The starting design is a 79-residue helical minibinder that lies across the strands and helices of its target, a nuclear transport factor 2 family protein from Phycisphaeraceae.

Target sequence: MIGALKDGRFVEGMEEFYADDVINEEPTGARTEGKATLIENEKQVIANVATYHGIDIKSFGVGSDDGNGNGVTFAEYKLTIDMKDGSRFNPDQVQVTRWEAGKAKHVTFYYNPQY

Starting binder: SSALIYAQIPMLIYAAFGRDDEEAGELARELYREYRRIQREHPGSPEARRLLRRRAREIFSRYDGPSAREVRRELRRFL

This is the structural model for those sequences.
């Protein structure tokens, strides 16, 4: 129940934020091309979450902004999640988002993947 | 003082709370839609950032659940 309903809400947000041809990169080497594929991958991640504990937002930065929705933003945060397999994902991370016309076009995450 | 921060904020709210909290998800959706509206109506304008800050404060004021309060606490220096 919770997962299915909230997955729908989370997917709805992803459909609004992302460009159709978004690229997502993880420091594990995972690279996803296309909004539809990214959403499907995120559904699989969500299905494996046991407990979400919260977020510690540390900093925002702006690399560029042309005033027309094009530019680069940085977010530094720690998200703490327990997975159903008993592992925990809670590294400090930086998310770099390249925006085109107000939509996320390229998203790169930087964290220690052995965390 | 960049307008793009107001696109980043709702993205993070979804990442942090949107899976588990309908109120936080609606807050983020409303914030992002307002960002998109203002960006379209005031392209390249210094006024867009000031309007976004004012609109974000107004939108946040209509949400009072625990997740909305946590978001305000975490983001207080940006709002």
């Amino acid at each position: 129940m919770i997962g299915a309903l909230k997955d729908g809400r989370f997917v709805e947000g992803m459909e609004e934020f992302y460009a159709d041809d978004v690229i997502n990169e993880e420091p594990t080497g995972a690279r996803t091309e296309g909004k539809a594929t990214l959403i499907e991958n995120e559904k699989q991640v969500i299905a494996n979450v046991a407990t979400y504990h919260g977020i510690d937002i540390k900093s925002f930065g702006v690399g560029s902004d042309d005033g027309n929705g094009n530019g680069v933003t940085f977010a530094e945060y720690k998200l703490t999640i327990d997975m159903k397999d008993g592992s925990r994902f809670n590294p400090d991370q930086v998310q770099v988002t390249r925006w085109e016309a107000g939509k996320a076009k390229h998203v790169t995450f930087y964290y220690n993947p052995q965390y | 003082s960049s307008a793009l921060i107001y696109a980043q904020i709702p993205m993070l709210i979804y990442a942090a709370f949107g899976r588990d909290d309908e109120e936080a998800g609606e807050l983020a959706r409303e914030l992002y839609r307002e960002y998109r509206r203002i960006q379209r109506e005031h392209p390249g304008s210094p006024e867009a950032r000031r309007l976004l800050r004012r609109r974000a404060r107004e939108i946040f004021s209509r949400y009072d659940g625990p997740s909305a309060r946590e978001v305000r606490r975490e983001l207080r220096r940006f709002l």

The binder's first helix runs along a largely hydrophobic surface that includes target F10, F17, I55, F60 and W99. Its second helix passes target E16 and K103, and its fourth rests against target I57 and F60. All structures and binding effects here are computed predictions, not measurements. Each candidate mutates the reference, meaning the best binder so far.

## Candidate 1: L4D

Problem: Binder L4, early in the first helix, touches target D65, G69, G71, T73 and W99, and its backbone hydrogen-bonds to D65. Does L4D weaken binding?

Solution: Yes, predicted binding falls sharply, and the binder has no reliable placement. Aspartate probably suffers both from losing hydrophobic contact and from bringing negative charge beside target D65.

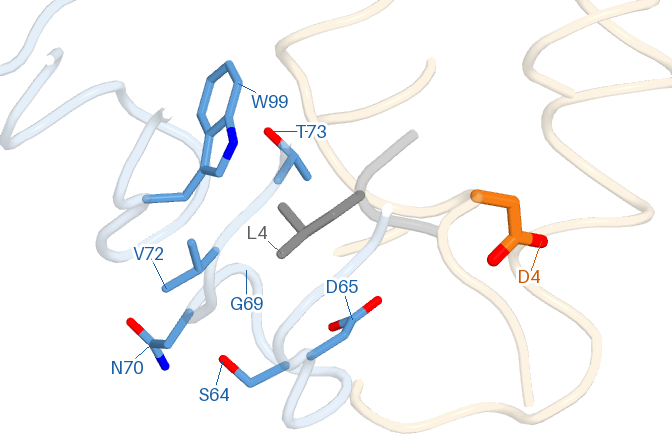
L4D overlaid on the reference pose near target D65, T73 and W99, with the old side chain gray, the new one orange and target residues blue. Only one of the repeated predictions is pictured each time, with dashes for its possible hydrogen bonds; a bond that most other predictions lack is treated as absent in the text.

## Candidate 2: L4Q

Problem: Consider L4Q, which puts a neutral amide where leucine meets target T73 and W99. Does it raise, lower or preserve binding?

Solution: It greatly lowers predicted binding, again leaving the pose uncertain. Glutamine is uncharged, so polarity itself seems unwelcome here.

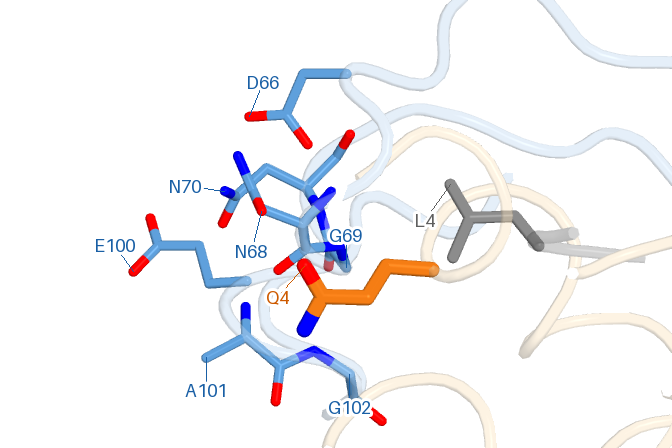
L4Q overlaid on the reference pose near target N68, G69 and N70.

## Candidate 3: L4N

Problem: Asparagine is closer in size to the leucine lying against target W99. Estimate whether L4N improves, impairs or maintains binding.

Solution: It is predicted to impair binding severely, and no dependable pose emerges. Similar size apparently cannot substitute for a nonpolar surface.

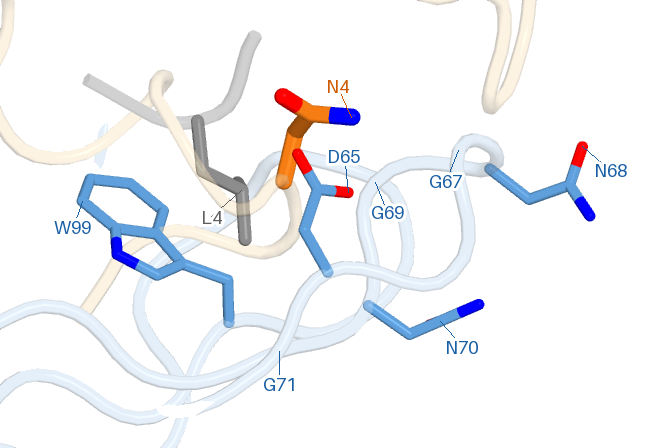
L4N overlaid on the reference pose near target D65, G71 and W99.

## Candidate 4: A15M

Problem: Binder A15, further along the first helix, only grazes target F10, Y52 and L79. What's the predicted effect of A15M on binding?

Solution: Positive. M15 reaches target I55, Y77 and Q95, and its backbone hydrogen-bonds to target Y52. The long, flexible side chain probably fills space that alanine leaves empty. A15M joins the reference.

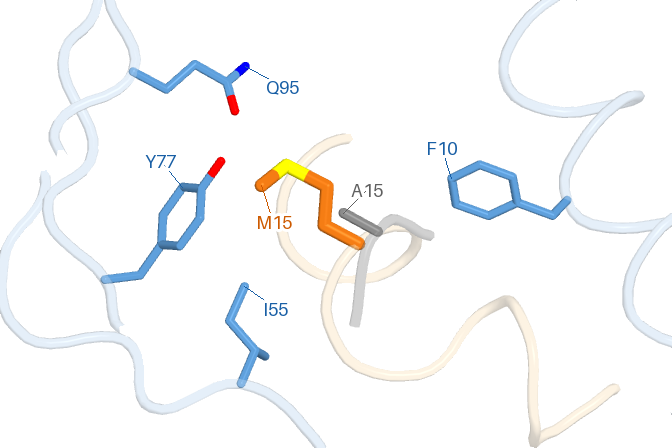
A15M among target F10, I55, Y77 and Q95.

## Candidate 5: Q8A

Problem: In the first helix, binder Q8 contacts target F60 and T73, hydrogen-bonding to T73 and the backbone of F74. Q8A: keep or toss, binding-wise?

Solution: Either, since predicted binding is about the same. A8 touches target F60, T73 and W99. Glutamine's hydrogen bonds may only just repay the cost of removing its amide from water. The reference retains Q8.

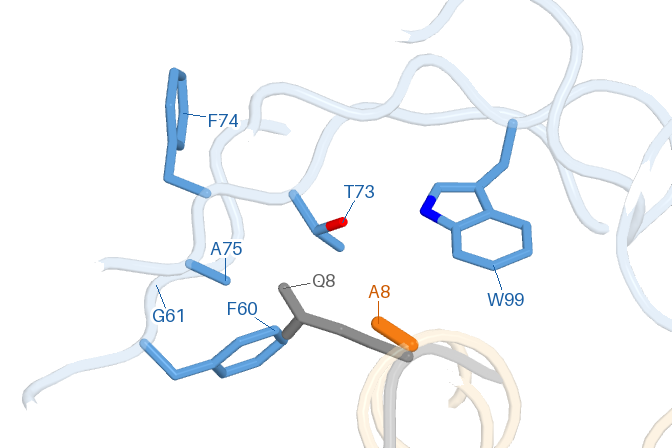
Q8A beside target F60, T73, F74 and W99.

## Candidate 6: R36W

Problem: Binder R36, in the second helix, lies against target K103 despite their shared positive charge. Does R36W make this a weaker binder?

Solution: Yes, much weaker in the prediction. W36 contacts target A101 and K103, while binder Q39 loses its packing with target N68 and G69. The rigid ring may disturb the neighboring fit, outweighing any relief from repulsion.

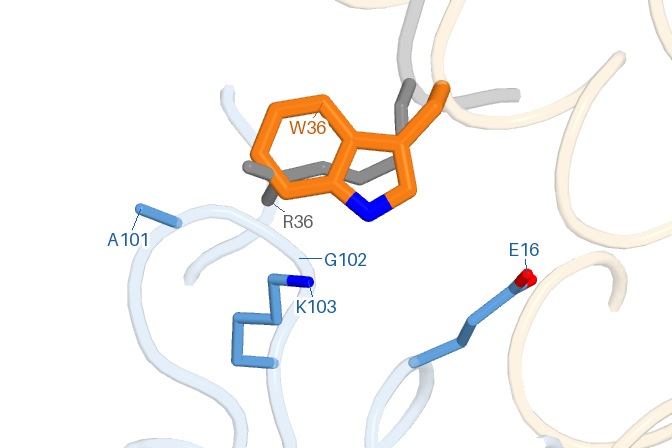
R36W beside target E16, A101, G102 and K103.

## Candidate 7: Q39N

Problem: Binder Q39, also in the second helix, touches target loop residues N68 and G69 and hydrogen-bonds to the N68 backbone. Does Q39N weaken binding?

Solution: Yes, the predicted loss is large. N39 merely brushes the loop. With one carbon fewer, its amide probably cannot reach far enough to make the bond.

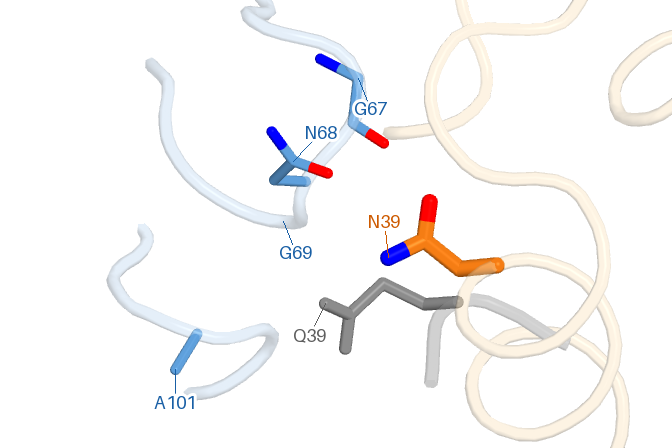
Q39N near target G67, N68 and G69.

## Candidate 8: L12F

Problem: Binder L12, midway along the first helix, rests on target I57 and F60. Consider L12F. Does it raise, lower or preserve binding?

Solution: It raises predicted binding. F12 keeps both contacts and adds target I55, A75 and Y77, while binder M15 now meets target F10 and M14. The broad ring likely covers the hydrophobic strands more fully. L12F joins A15M in the reference.

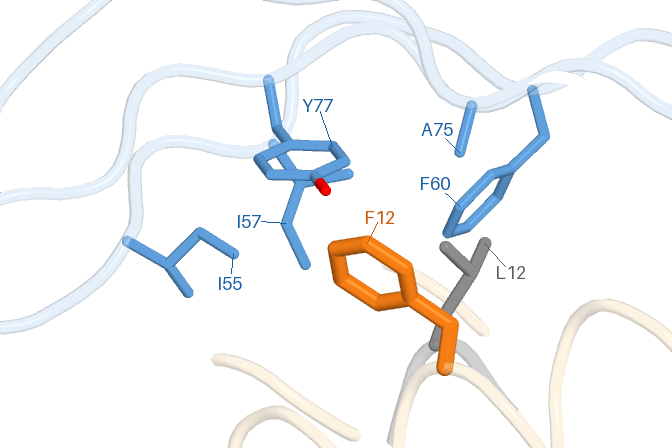
L12F among target I55, I57, F60, A75 and Y77.

## Candidate 9: L4D

Problem: In the updated reference, binder L4 still touches target D65, G71, T73 and W99. Estimate whether L4D now improves, impairs or maintains binding.

Solution: It heavily impairs predicted binding, with no trustworthy pose. The gains further along the helix seem unable to compensate for a charge at this site.

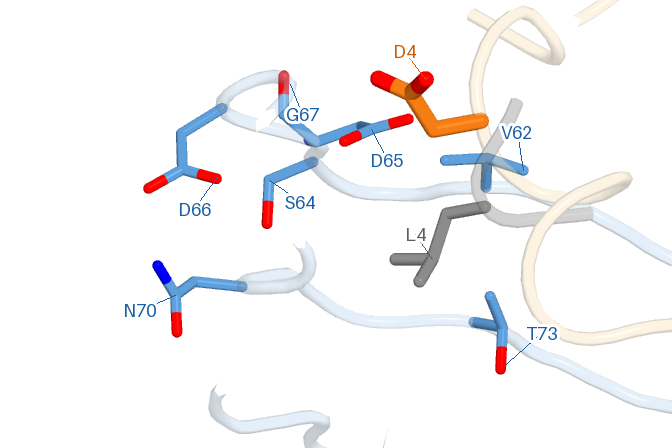
L4D overlaid on the updated reference pose near target V62, D65 and T73.

## Candidate 10: A7W

Problem: Binder A7, in the first helix, sits against target W99. What's the predicted effect of A7W on binding?

Solution: Negative, and strongly so. W7 keeps target W99 and adds G69 and N70, but binder S2 loses its packing with target D65, as does binder M11 with target T97. The bulky ring may nudge the helix out of its seat.

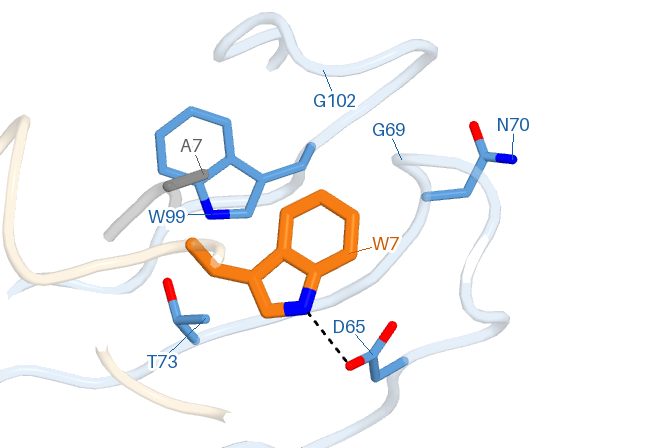
A7W near target D65, G69, N70 and W99.

## Candidate 11: E74R

Problem: Binder E74, in the fourth helix, leans on target I57 and F60. E74R reverses its charge: keep or toss?

Solution: Toss; predicted binding worsens. R74 retains only target I57. Losing target F60, or bringing positive charge near target K58, might contribute, but the contacts do not settle the cause.

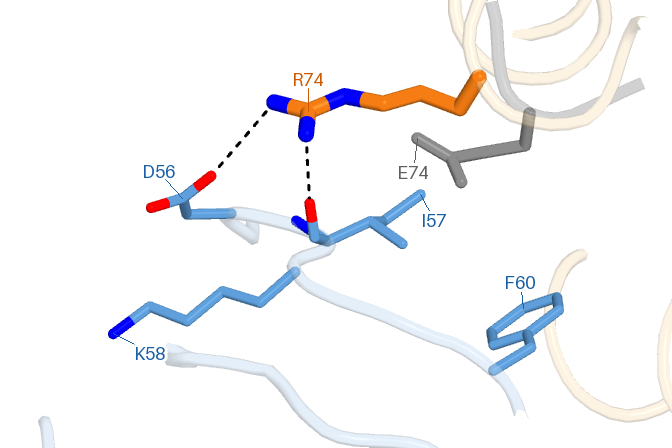
E74R beside target D56, I57, K58 and F60.

## Candidate 12: R33S

Problem: Binder R33, in the second helix, lies against target E16 and forms a salt bridge with it. Does R33S make this a weaker binder?

Solution: Yes, it is predicted to be far weaker. S33 makes no lasting contact with the target, presumably because serine lacks both the reach and the charge to engage E16.

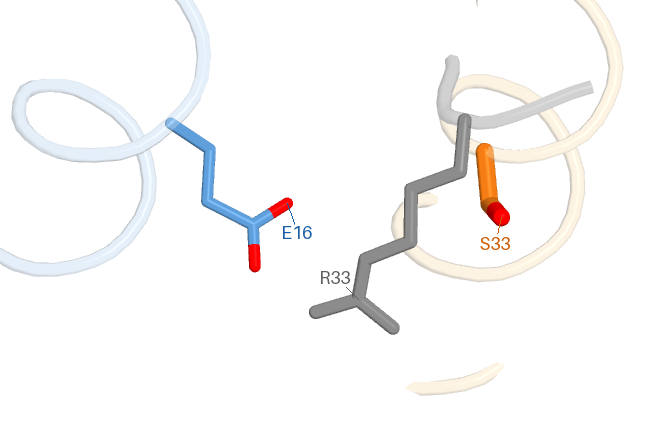
R33S with target E16.

## Candidate 13: M15L

Problem: Binder M15 currently nestles against target F10 and M14. Does M15L weaken binding?

Solution: Yes, predicted binding drops steeply. L15 keeps target F10 but loses M14. Two salt bridges also disappear, from binder R19 to target D7 and from binder R29 to target E16. Since methionine outperforms both alanine and leucine, its unbranched reach seems to matter.

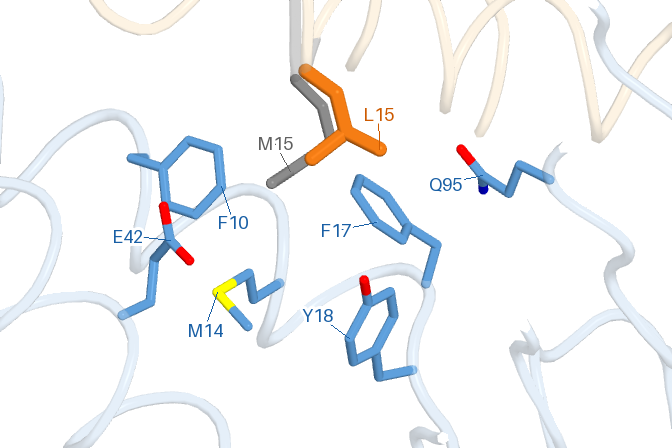
M15L among target F10, M14, F17 and Y18.

## Candidate 14: A16F

Problem: Binder A16, in the first helix, touches target I55 and hydrogen-bonds through its backbone to target Y52. Consider A16F. Does it raise, lower or preserve binding?

Solution: It roughly preserves predicted binding. F16 keeps those interactions and adds target F10 and L79, while binder R19 loses target D7 and I46. The gains and losses may cancel. The reference retains A16.

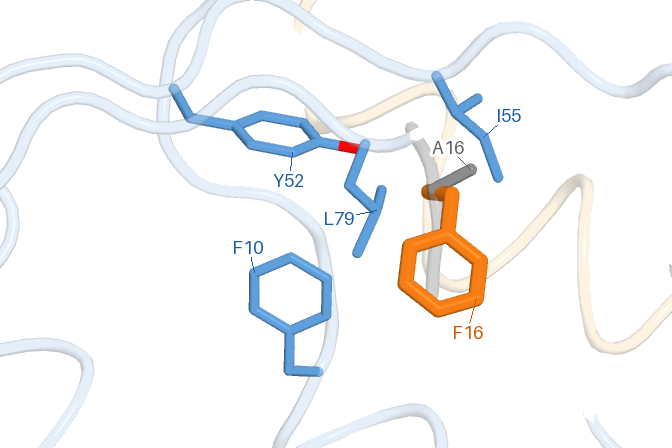
A16F among target F10, Y52, I55 and L79.

## Candidate 15: P43H

Problem: Binder P43 sits in a loop, just skimming target G67 and N68. Estimate whether P43H improves, impairs or maintains binding.

Solution: It is expected to maintain binding. H43 adds a hydrogen bond to target N68, which may be worth little at the interface's edge, where water competes. P43 stays.

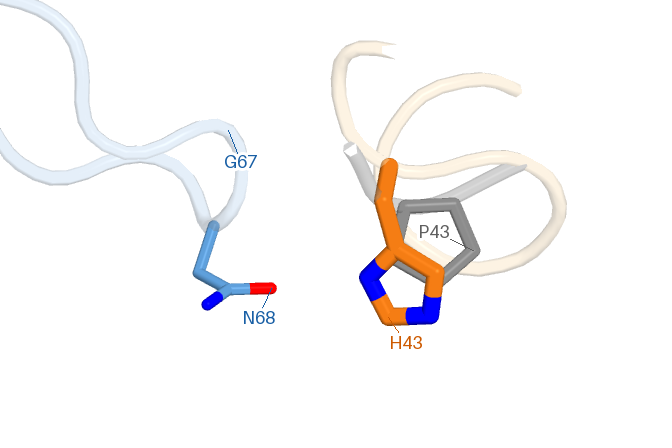
P43H beside target G67 and N68.

## Candidate 16: F12Y

Problem: Binder F12 contacts target I55, I57, F60, A75 and Y77. What's the predicted effect of F12Y on binding?

Solution: Negative, by a wide margin. Y12 keeps the first three contacts but loses target A75 and Y77. The added hydroxyl is probably hard to bury, preventing the ring from settling as phenylalanine does.

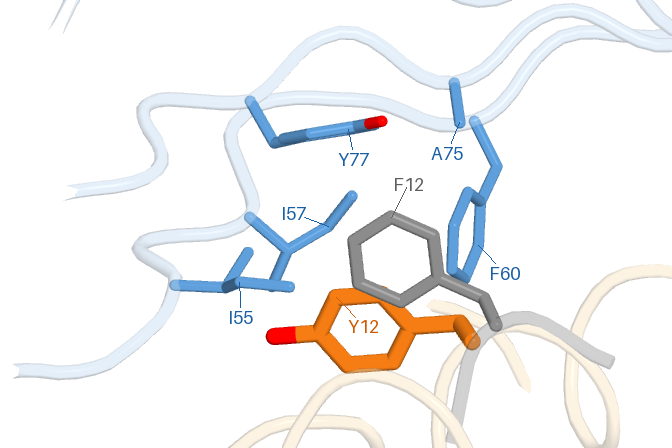
F12Y among target I55, I57, F60, A75 and Y77.

## Candidate 17: L4M

Problem: L4M puts methionine where the binder's leucine meets target D65, G71, T73 and W99. Keep or toss?

Solution: Either; predicted binding is essentially unchanged. M4 keeps those contacts and the backbone hydrogen bond, adding target G69 and N70. Unlike the polar replacements, it likely supplies the hydrophobic surface this site needs. L4 stays.

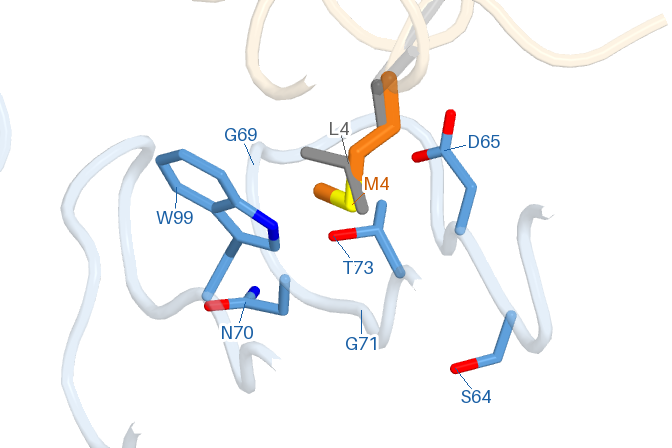
L4M among target D65, G69, N70, G71, T73 and W99.

## The resulting design

The best design carries A15M and L12F. It is predicted to bind far better than the start, and its interface is modelled with confidence.

Final binder: SSALIYAQIPMFIYMAFGRDDEEAGELARELYREYRRIQREHPGSPEARRLLRRRAREIFSRYDGPSAREVRRELRRFL

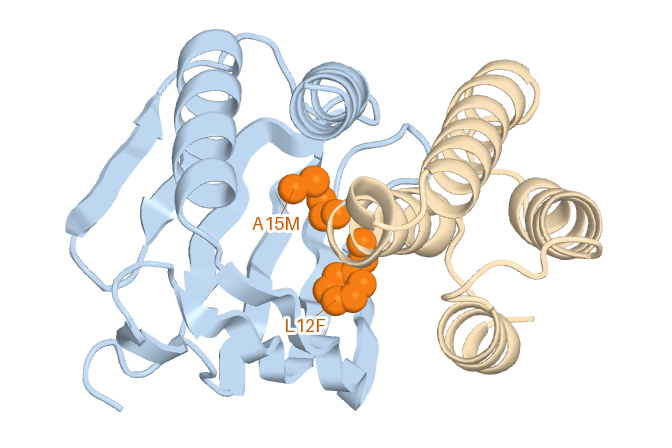
The final complex, with the target pale blue, the binder pale orange and the side chains from L12F and A15M as orange spheres.

## What this target wants

The predictions favor a first helix with closely fitted hydrophobic side chains. Binder position 4 takes leucine or methionine against target T73 and W99. Position 12 does best with phenylalanine across the target's strands, and position 15 with methionine reaching target F10 and M14. On the second helix, they favor long polar side chains: R33 to pair with target E16, Q39 to reach the backbone of the target's G67–G69 loop, and arginine over tryptophan at 36.

The predictions argue against polar residues at binder position 4, tryptophan at 7, tyrosine at 12, arginine at 74, and shorter side chains at 15, 33 or 39. Positions 8, 16 and 43 each tolerate the one alternative tried. Extra contacts alone do not ensure better predicted binding: added bulk appears to help where there is room for it and its chemistry matches the surface.